How does a protein grip a surface where oily side chains sit beside charged ones and exposed backbone? It has to cover the nonpolar groups while supplying partners for the polar groups it shields from water. That is the problem for a nanobody facing the helices and adjoining loops of this site on a cysteine methyltransferase from Micrococcales. All structures and binding effects here are computed rather than measured, so they may be mistaken.

Target sequence: MGMIDEVRAIVAAIPAGSVATYGEIGRILGISPRQAGRAVSLLDEDVPTWRVVYAHGAPGPCHDGKAGALLKAEGVPFRNSHVDMTKIHANQPNNGGGVSRFPLPR

Starting nanobody: EVQLVESGGGLVQPGGSLRLSCAASDYTFILYMMGWYRQAPGKGREFVAAINIDGFEIYADSVKGRFTISRDNSKNTVYLQMNSLRAEDTAVYYCAAREENSDDDRYWGQGTQVTVSS

This is the structural model for those sequences.
Amino acid sequence: MGMIDEVRAIVAAIPAGSVATYGEIGRILGISPRQAGRAVSLLDEDVPTWRVVYAHGAPGPCHDGKAGALLKAEGVPFRNSHVDMTKIHANQPNNGGGVSRFPLPR
Amino acid sequence: EVQLVESGGGLVQPGGSLRLSCAASDYTFILYMMGWYRQAPGKGREFVAAINIDGFEIYADSVKGRFTISRDNSKNTVYLQMNSLRAEDTAVYYCAAREENSDDDRYWGQGTQVTVSS
């Protein structure tokens, strides 16, 4: 069992309407954002990889450009083609309702 | 190399609780991400839960809401509180430790048996 299982568990835990960044995943696991990105790219389609975004809110490369549409359908706020990361930060704690950010990195 | 010693396994009825412990022999325990994995008969080893050096908790979907991982750095020990146990939780539970910034180098305990049966 490798780091892929931990990355899968983190990504699977991102609720609809929320996002996490590659940097946040990296900080949680003590790996670089590049290592996190590589691990996310290896995950099966049964986990919500479209909820992983770049630091400035750009959707990841999964689903060949459809990640943004999936996020919008889940109610994630956008500014142009990017997730509006400032509105994500205004949400309730993990067990609250509505749009929320995955726990902040240390 | 760190040594990991699990304890707390046993036989329990469905709906019951157990608390697993994993004591580490290494003074640098606070630098490890700690985790629990399990292997049921005839299956591969599967991820259960992990806790990083800052106390961030990660859970597999199958145990979320029923299991709680915690760590006590003063005792070099990680715990797994298992509540609302089900027959499908029956497995050998393994403690694992990984150094931060290590690729896939992981240390394993010998495992402790958990059996959920009426």
């Amino acid at each position: 069992m490798g780091m892929i299982d931990e990355v899968r568990a983190i990504v699977a835990a991102i609720p609809a309407g929320s996002v996490a960044t590659y940097g946040e995943i990296g900080r949680i696991l003590g790996i670089s954002p590049r290592q996190a990105g590589r691990a996310v790219s290896l995950l099966d389609e049964d986990v919500p990889t479209w909820r992983v975004v770049y630091a400035h809110g750009a959707p990841g490369p999964c689903h060949d450009g459809k990640a943004g549409a999936l996020l919008k359908a889940e109610g994630v706020p956008f500014r142009n083609s990017h997730v509006d990361m400032t509105k994500i930060h205004a949400n309730q704690p993990n067990n609250g309702g509505g749009v929320s950010r995955f726990p902040l990195p240390r | 190399e760190v040594q990991l010693v699990e304890s707390g396994g046993g036989l329990v009825q469905p709906g019951g609780s157990l608390r697993l412990s994993c004591a580490a022999s290494d003074y640098t325990f606070i630098l490890y991400m700690m985790g629990w994995y399990r292997q049921a008969p005839g299956k591969g080893r599967e991820f259960v839960a992990a806790i990083n050096i800052d106390g961030f908790e990660i859970y597999a979907d199958s145990v979320k809401g029923r299991f709680t991982i915690s760590r006590d750095n003063s005792k070099n020990t990680v715990y797994l509180q298992m509540n609302s146990l089900r027959a499908e939780d029956t497995a050998v539970y393994y403690c694992a430790a990984r150094e931060e910034n290590s690729d896939d180098d992981r240390y394993w305990g010998q495992g402790t048996q958990v059996t959920v049966s009426s």

Numbering is sequential along each chain, rather than by an antibody scheme. The starting design is the first running best.

## Tryptophan at 56

Would the Phe56Trp variant be preferred over the running best? No, it is predicted to bind far worse. The binder's Phe56, in CDR2, rests against target Ile28, Phe102 and Pro103. With tryptophan, no reliable pose emerges, suggesting that the double ring fits this nonpolar patch poorly.

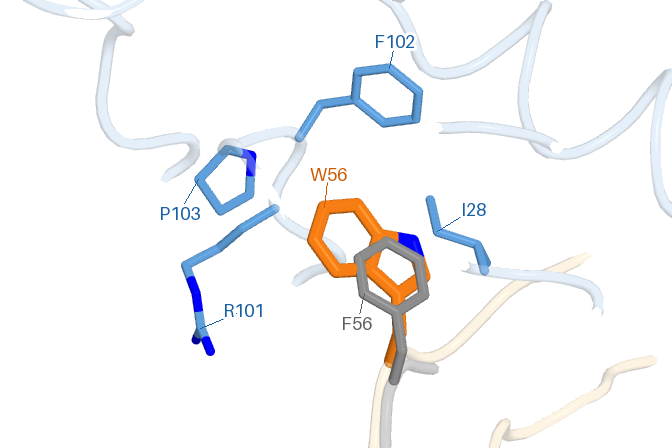
Phe56Trp near target Ile28, Phe102 and Pro103, with the old side chain gray, the new one orange and target residues blue. The close-ups each come from a single predicted structure, whose polar contacts are dashed; only those that persist from model to model count as bonds in the text.

## Leucine at 56

How does Phe56Leu look for binding? Very poor; predicted binding deteriorates sharply. Leucine is nonpolar but lacks the flat ring that meets target Ile28, Phe102 and Pro103, and the docking becomes uncertain. Oiliness alone seems insufficient.

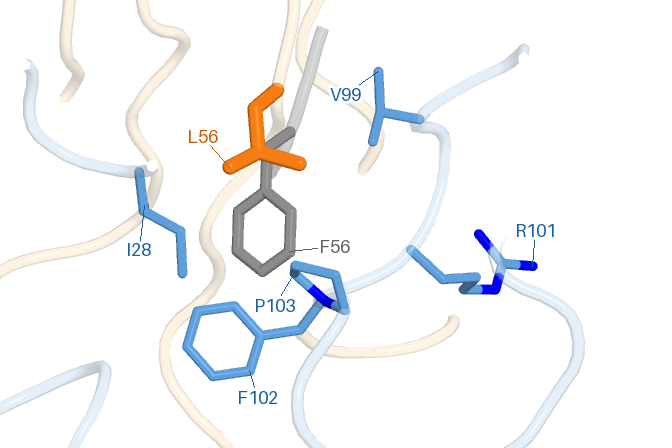
Phe56Leu near target Ile28, Phe102 and Pro103.

## Valine at 100

True or false: Glu100Val would boost affinity. True, predicted affinity rises, and the variant becomes the running best. Both side chains at this CDR3 position touch target Gly30, while binder Phe56 lets go of target Pro103 and binder Ile58 of target Ile28. The gain may come from covering glycine's bare backbone without partly burying a charge.

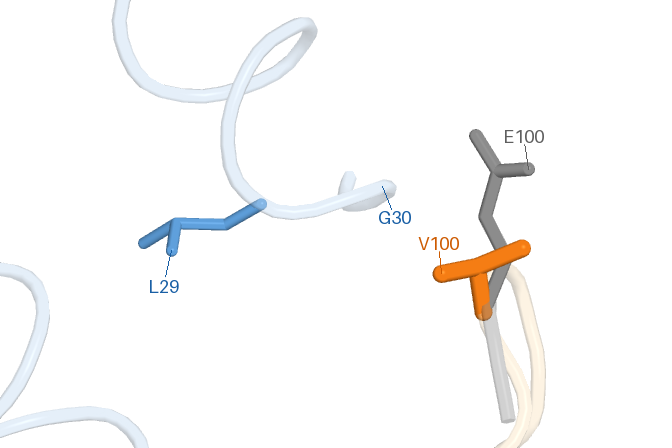
Glu100Val near target Leu29 and Gly30.

## Glycine at 52

Does Asn52Gly leave binding intact? No, predicted binding is severely impaired. The binder's Asn52, in CDR2, hydrogen-bonds to the backbone of target Ile28 near a helix end, where carbonyls often lack partners. Glycine has no side chain to do this, and no dependable pose remains.

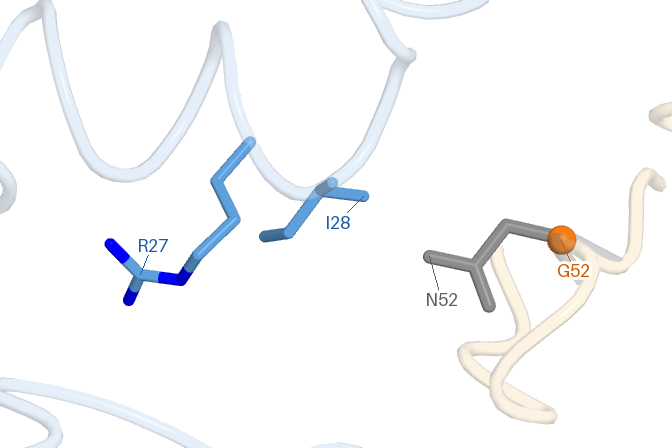
Asn52Gly, laid onto the earlier design's pose, near target Arg27 and Ile28.

## Tyrosine at 54

Is it correct that Asp54Tyr outperforms the running best? Incorrect; it is predicted to fall far short. The binder's Asp54 has no lasting target contact, yet the variant cannot be placed with confidence. Contacts do not explain this; the aspartate may help shape CDR2.

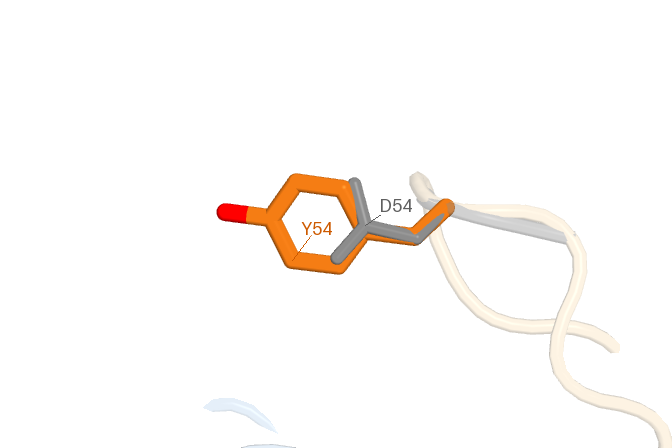
Asp54Tyr, laid onto the earlier design's pose, with no target residue close enough to draw.

## Glycine at 103

Would Asp103Gly be preferred over the running best? No; predicted binding is about equal, so the edit is dropped. The binder's Asp103, in CDR3, only grazes target Gln35. Glycine gives up that touch, while binder Tyr37 gains one with target Gly2. The aspartate appears to contribute little here.

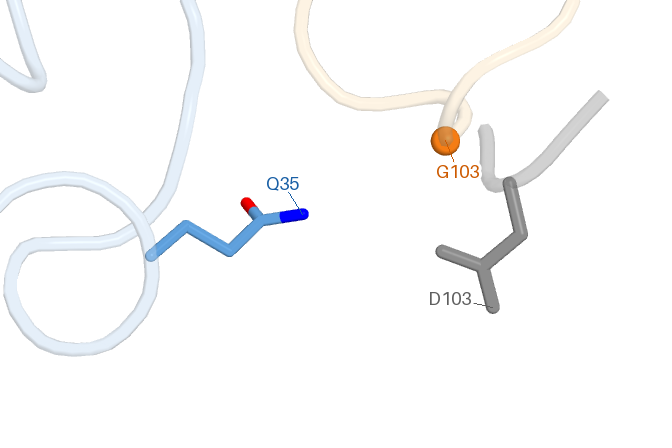
Asp103Gly near target Gln35.

## Arginine at 56

How does Phe56Arg look for binding? Very poor, with a steep predicted decline. The binder's ring now lies against target Ile28, Phe102 and Leu104. A flexible, charged side chain probably makes a poor partner for these oily neighbors, and the model settles on no convincing pose.

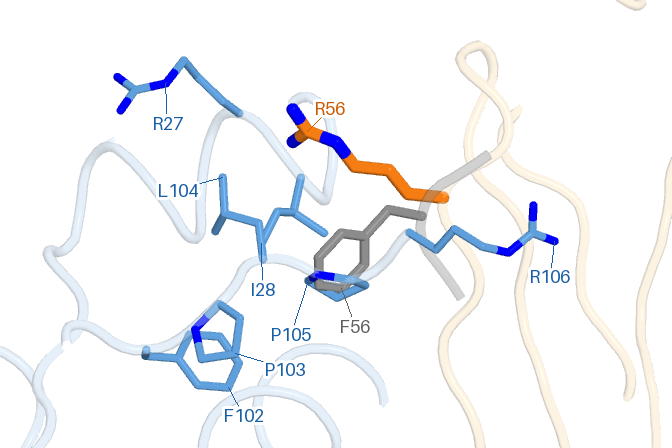
Phe56Arg near target Ile28, Phe102 and Leu104.

## Tyrosine at 106

True or false: Arg106Tyr would boost affinity. True; it is predicted to bind better and becomes the running best. The binder's Arg106, in CDR3, touches target Gly2, bonds to its backbone and forms a salt bridge with target Glu6. Tyrosine still touches Gly2 but hydrogen-bonds to Glu6 and the target's Met3 backbone.

Meanwhile, binder Tyr32 in CDR1 gains a hydrogen bond to the target's Arg27 backbone and settles against its Leu29 and Gly30. The benefit may therefore reflect better seating of the whole binder.

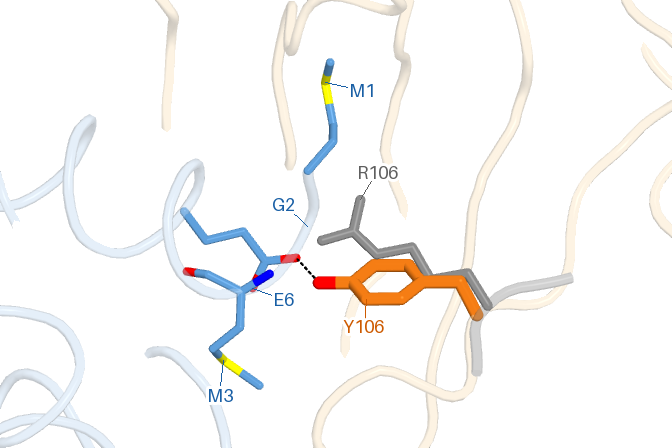
Arg106Tyr near target Gly2, Met3 and Glu6.

## Tyrosine at 56

Does Phe56Tyr leave binding intact? No, predicted binding weakens. Phenylalanine here meets target Ile28, Arg101 and Phe102, whereas tyrosine keeps only Ile28. Binder Tyr32 also loses its hold on target Arg27, Leu29 and Gly30. In this setting, the added hydroxyl seems to cost packing without finding a partner.

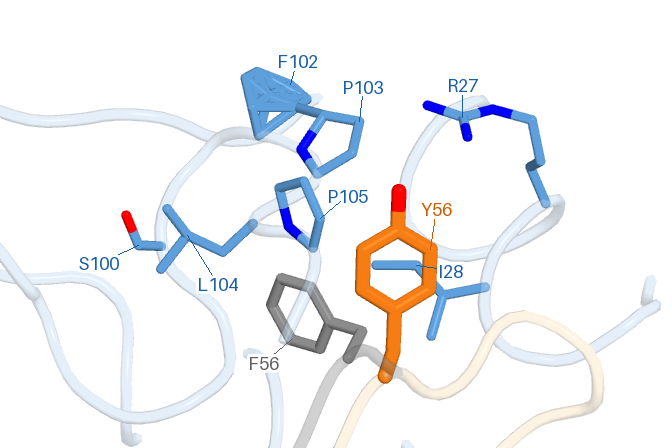
Phe56Tyr near target Arg27, Ile28 and Phe102.

## Glycine at 101

Is it correct that Asn101Gly outperforms the running best? Incorrect; it underperforms in the prediction. This CDR3 position keeps its backbone hydrogen bond to target Gly30. Binder Tyr37 and Phe47 gain contact with target Glu6, but Tyr37 leaves target Met1, and binder Tyr32 leaves target Arg27 and Leu29. Glycine may make the loop too flexible.

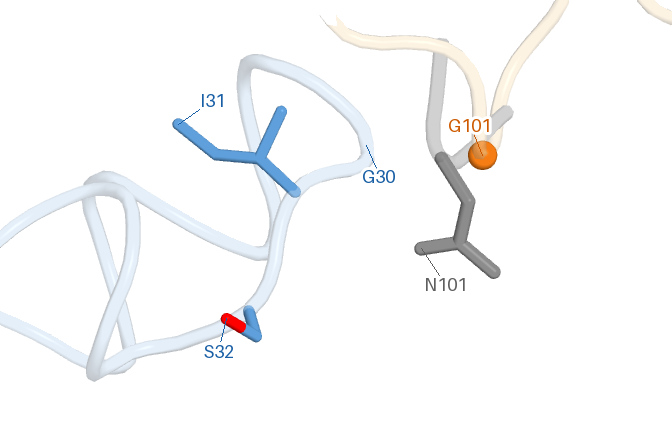
Asn101Gly near target Gly30, Ile31 and Ser32.

## Threonine at 57

Would Glu57Thr be preferred over the running best? No, the running best is expected to bind better. Neither side chain at this CDR2 position holds a stable target contact. Binder Met33 gains target Glu6 and binder Tyr106 gains packing with target Met3, but binder Tyr32 releases target Arg27, Leu29 and Gly30. Any effect seems indirect.

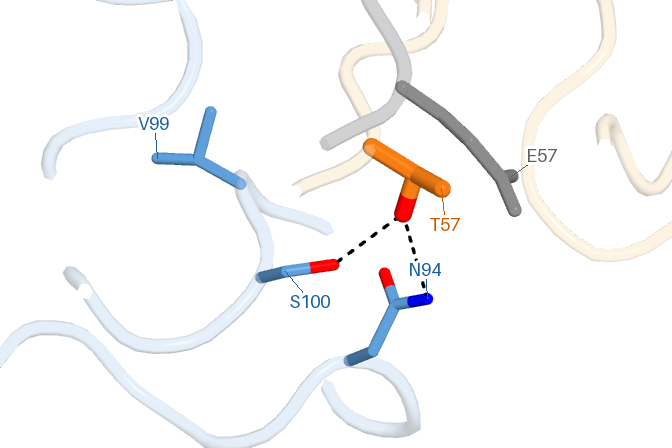
Glu57Thr near target Asn94, Val99 and Ser100.

## Glutamate at 103

How does Asp103Glu look for binding? Poor; modelled binding deteriorates. Aspartate brushes target Met3 and Gln35, while the longer glutamate brushes only Gln35. Binder Tyr32 again parts from target Arg27, Leu29 and Gly30, which may matter more than the small local change.

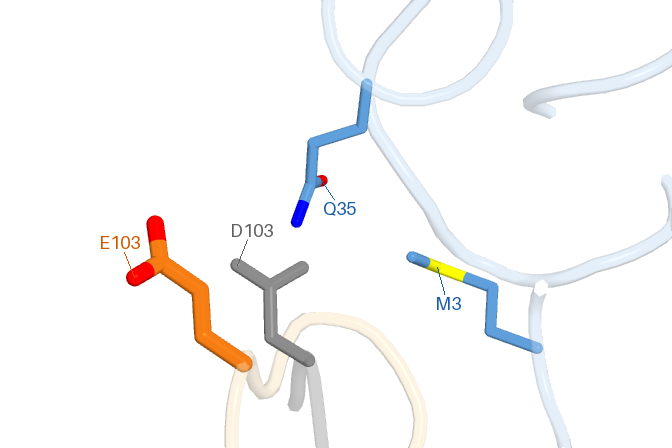
Asp103Glu near target Met3 and Gln35.

## Tyrosine at 105

True or false: Asp105Tyr would boost affinity. True, computed affinity goes up, making this the running best. The binder's Asp105, in CDR3, has no persistent target contact. Tyrosine lies against target Gly2 and Glu6 and hydrogen-bonds to Glu6, plausibly suiting this acidic spot better than another acid.

Elsewhere, binder Tyr32 gains a bond to the target's Ile28 backbone, and binder Tyr37 one to target Asp5. Binder Met33 moves from target Leu29 to Glu6, while binder Tyr106 gives up its Gly2 contact and its bond to the target's Met3 backbone.

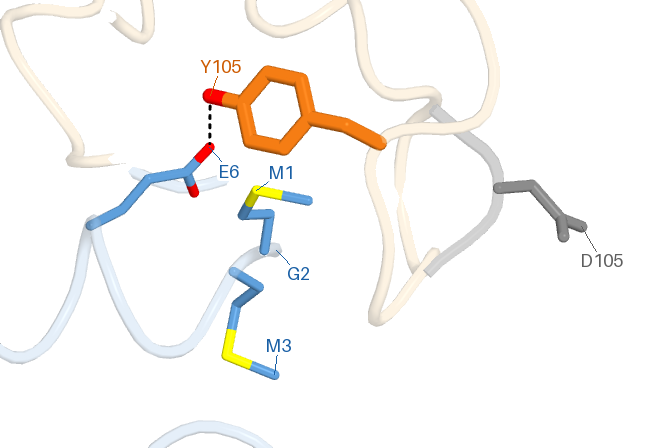
Asp105Tyr, with the old binder laid onto the new pose, near target Gly2, Met3 and Glu6.

## Tyrosine at 56 with Tyr105 present

Does Phe56Tyr leave binding intact now? Yes, predicted binding is essentially untouched, though the edit is not kept. Phenylalanine meets target Ile28 and Leu104; tyrosine meets Ile28 and Pro103 and hydrogen-bonds to the target's Pro103 backbone. Finding a partner may be what makes the hydroxyl tolerable this time.

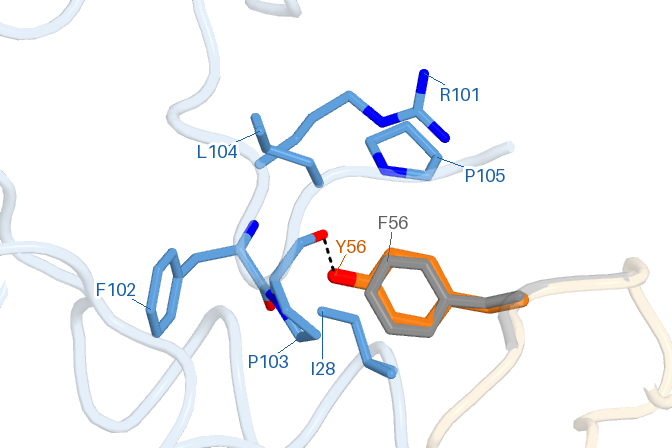
Phe56Tyr near target Ile28, Pro103 and Leu104.

## Glycine at 101 with Tyr105 present

Is it correct that Asn101Gly outperforms this running best? Incorrect; predicted binding is much worse. The backbone bonds to target Gly30 and Gln35 survive, but the pose shifts. Binder Phe47 gains target Glu6, while the binder's Tyr32, Tyr37 and Arg45 lose contacts with target Ile28, Asp5 and Met1, respectively. Again, asparagine may be steadying the loop.

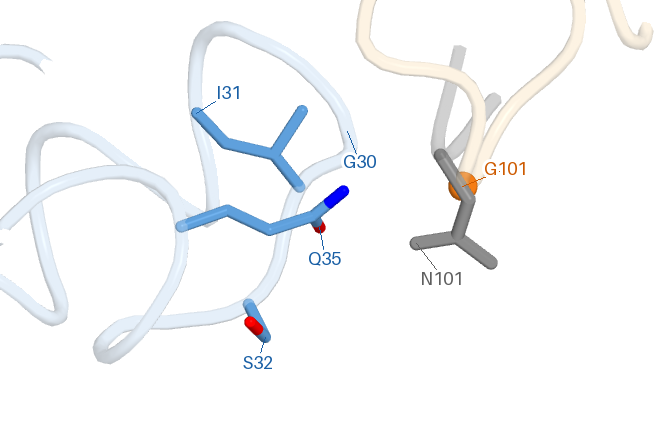
Asn101Gly near target Gly30 and Gln35.

## Glutamate at 103 with Tyr105 present

Would Asp103Glu be preferred now? No; neither is predicted to bind better, so aspartate stays. Both bond to the target's Met3 backbone and to its Gln35. Glutamate adds packing against these and a salt bridge to target Arg38. Binder Tyr105 gains a backbone bond to target Met1, while binder Arg98 loses target Met3. Surface salt bridges often yield little because water competes for both charges, which may apply here.

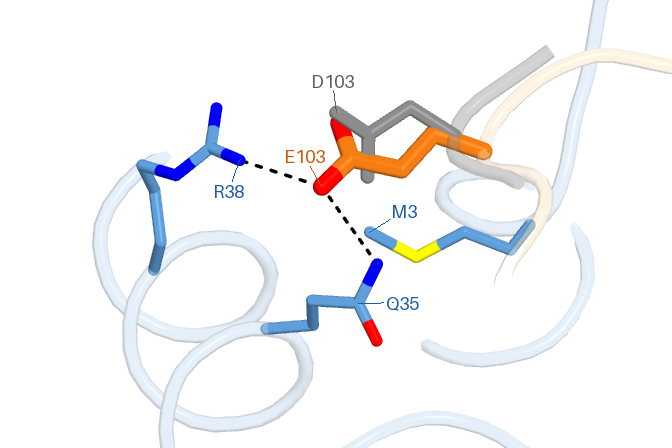
Asp103Glu near target Met3, Gln35 and Arg38.

## Tyrosine at 100

How does Val100Tyr look for binding? Poor; predicted binding declines. The larger ring still touches only target Gly30. Binder Met33 regains target Leu29, but binder Arg98 loses target Met3. With valine ahead of both glutamate and tyrosine, this spot seems to suit a compact nonpolar group.

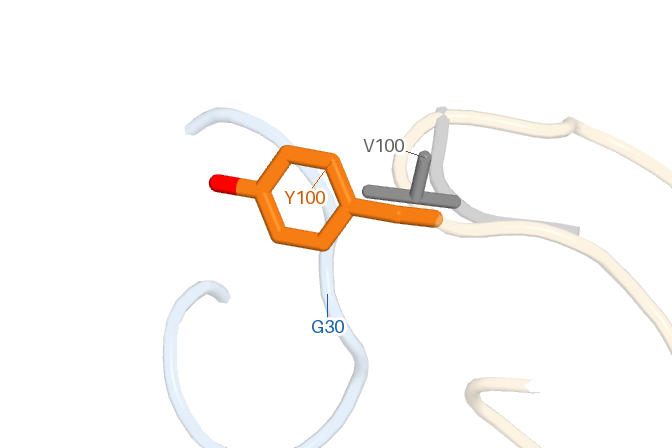
Val100Tyr near target Gly30.

## Leucine at 98

True or false: Arg98Leu would boost affinity. False; predicted affinity falls steeply. The binder's Arg98, in CDR3, leans on target Met3, forms a salt bridge with target Glu6 and bonds to the target's Leu29 backbone. Leucine can supply neither polar interaction, a likely reason that no credible pose is found.

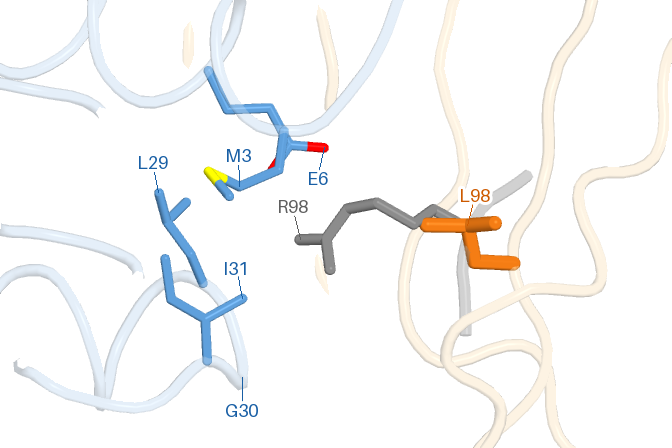
Arg98Leu, laid onto the earlier design's pose, near target Met3, Glu6 and Leu29.

## What the predictions favor

The best design overall carries Glu100Val/Asp105Tyr/Arg106Tyr. It is predicted to bind far better than the start, with a confidently modelled interface.

Final nanobody: EVQLVESGGGLVQPGGSLRLSCAASDYTFILYMMGWYRQAPGKGREFVAAINIDGFEIYADSVKGRFTISRDNSKNTVYLQMNSLRAEDTAVYYCAAREVNSDDYYYWGQGTQVTVSS

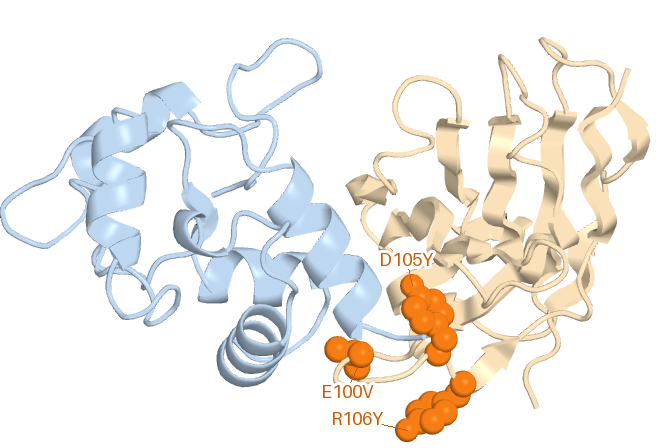
The final complex, with the target pale blue, the binder pale orange and side chains that differ from the start as orange spheres.

Around the target's acidic first helix, the predictions favor hydrogen-bond donors with substantial packing surfaces. Binder Arg98 links target Glu6 to the Leu29 backbone, and binder Tyr105 covers target Gly2 and Glu6. Tyrosine at binder position 106 helps when introduced, though it is not among the final contacts. The framework's Tyr37, Arg45, Phe47 and Trp108, none of them varied, together cover target Met1, Asp5 and Ala9.

Along the target's stretch from Arg27 to Gly30, they favor backbone hydrogen bonds from binder Tyr32, Asn52 and Asn101, with a compact nonpolar side chain at binder position 100. Beside target Ile28, binder position 56 wants a six-membered aromatic ring, with phenylalanine the most consistent choice.

They disfavor tryptophan, leucine or arginine at binder position 56, glycine at 52 or 101, tyrosine at 100 and leucine at 98. Neither change at binder position 103 helps, and binder Asp54 and Glu57 appear best kept, even though neither steadily touches the target.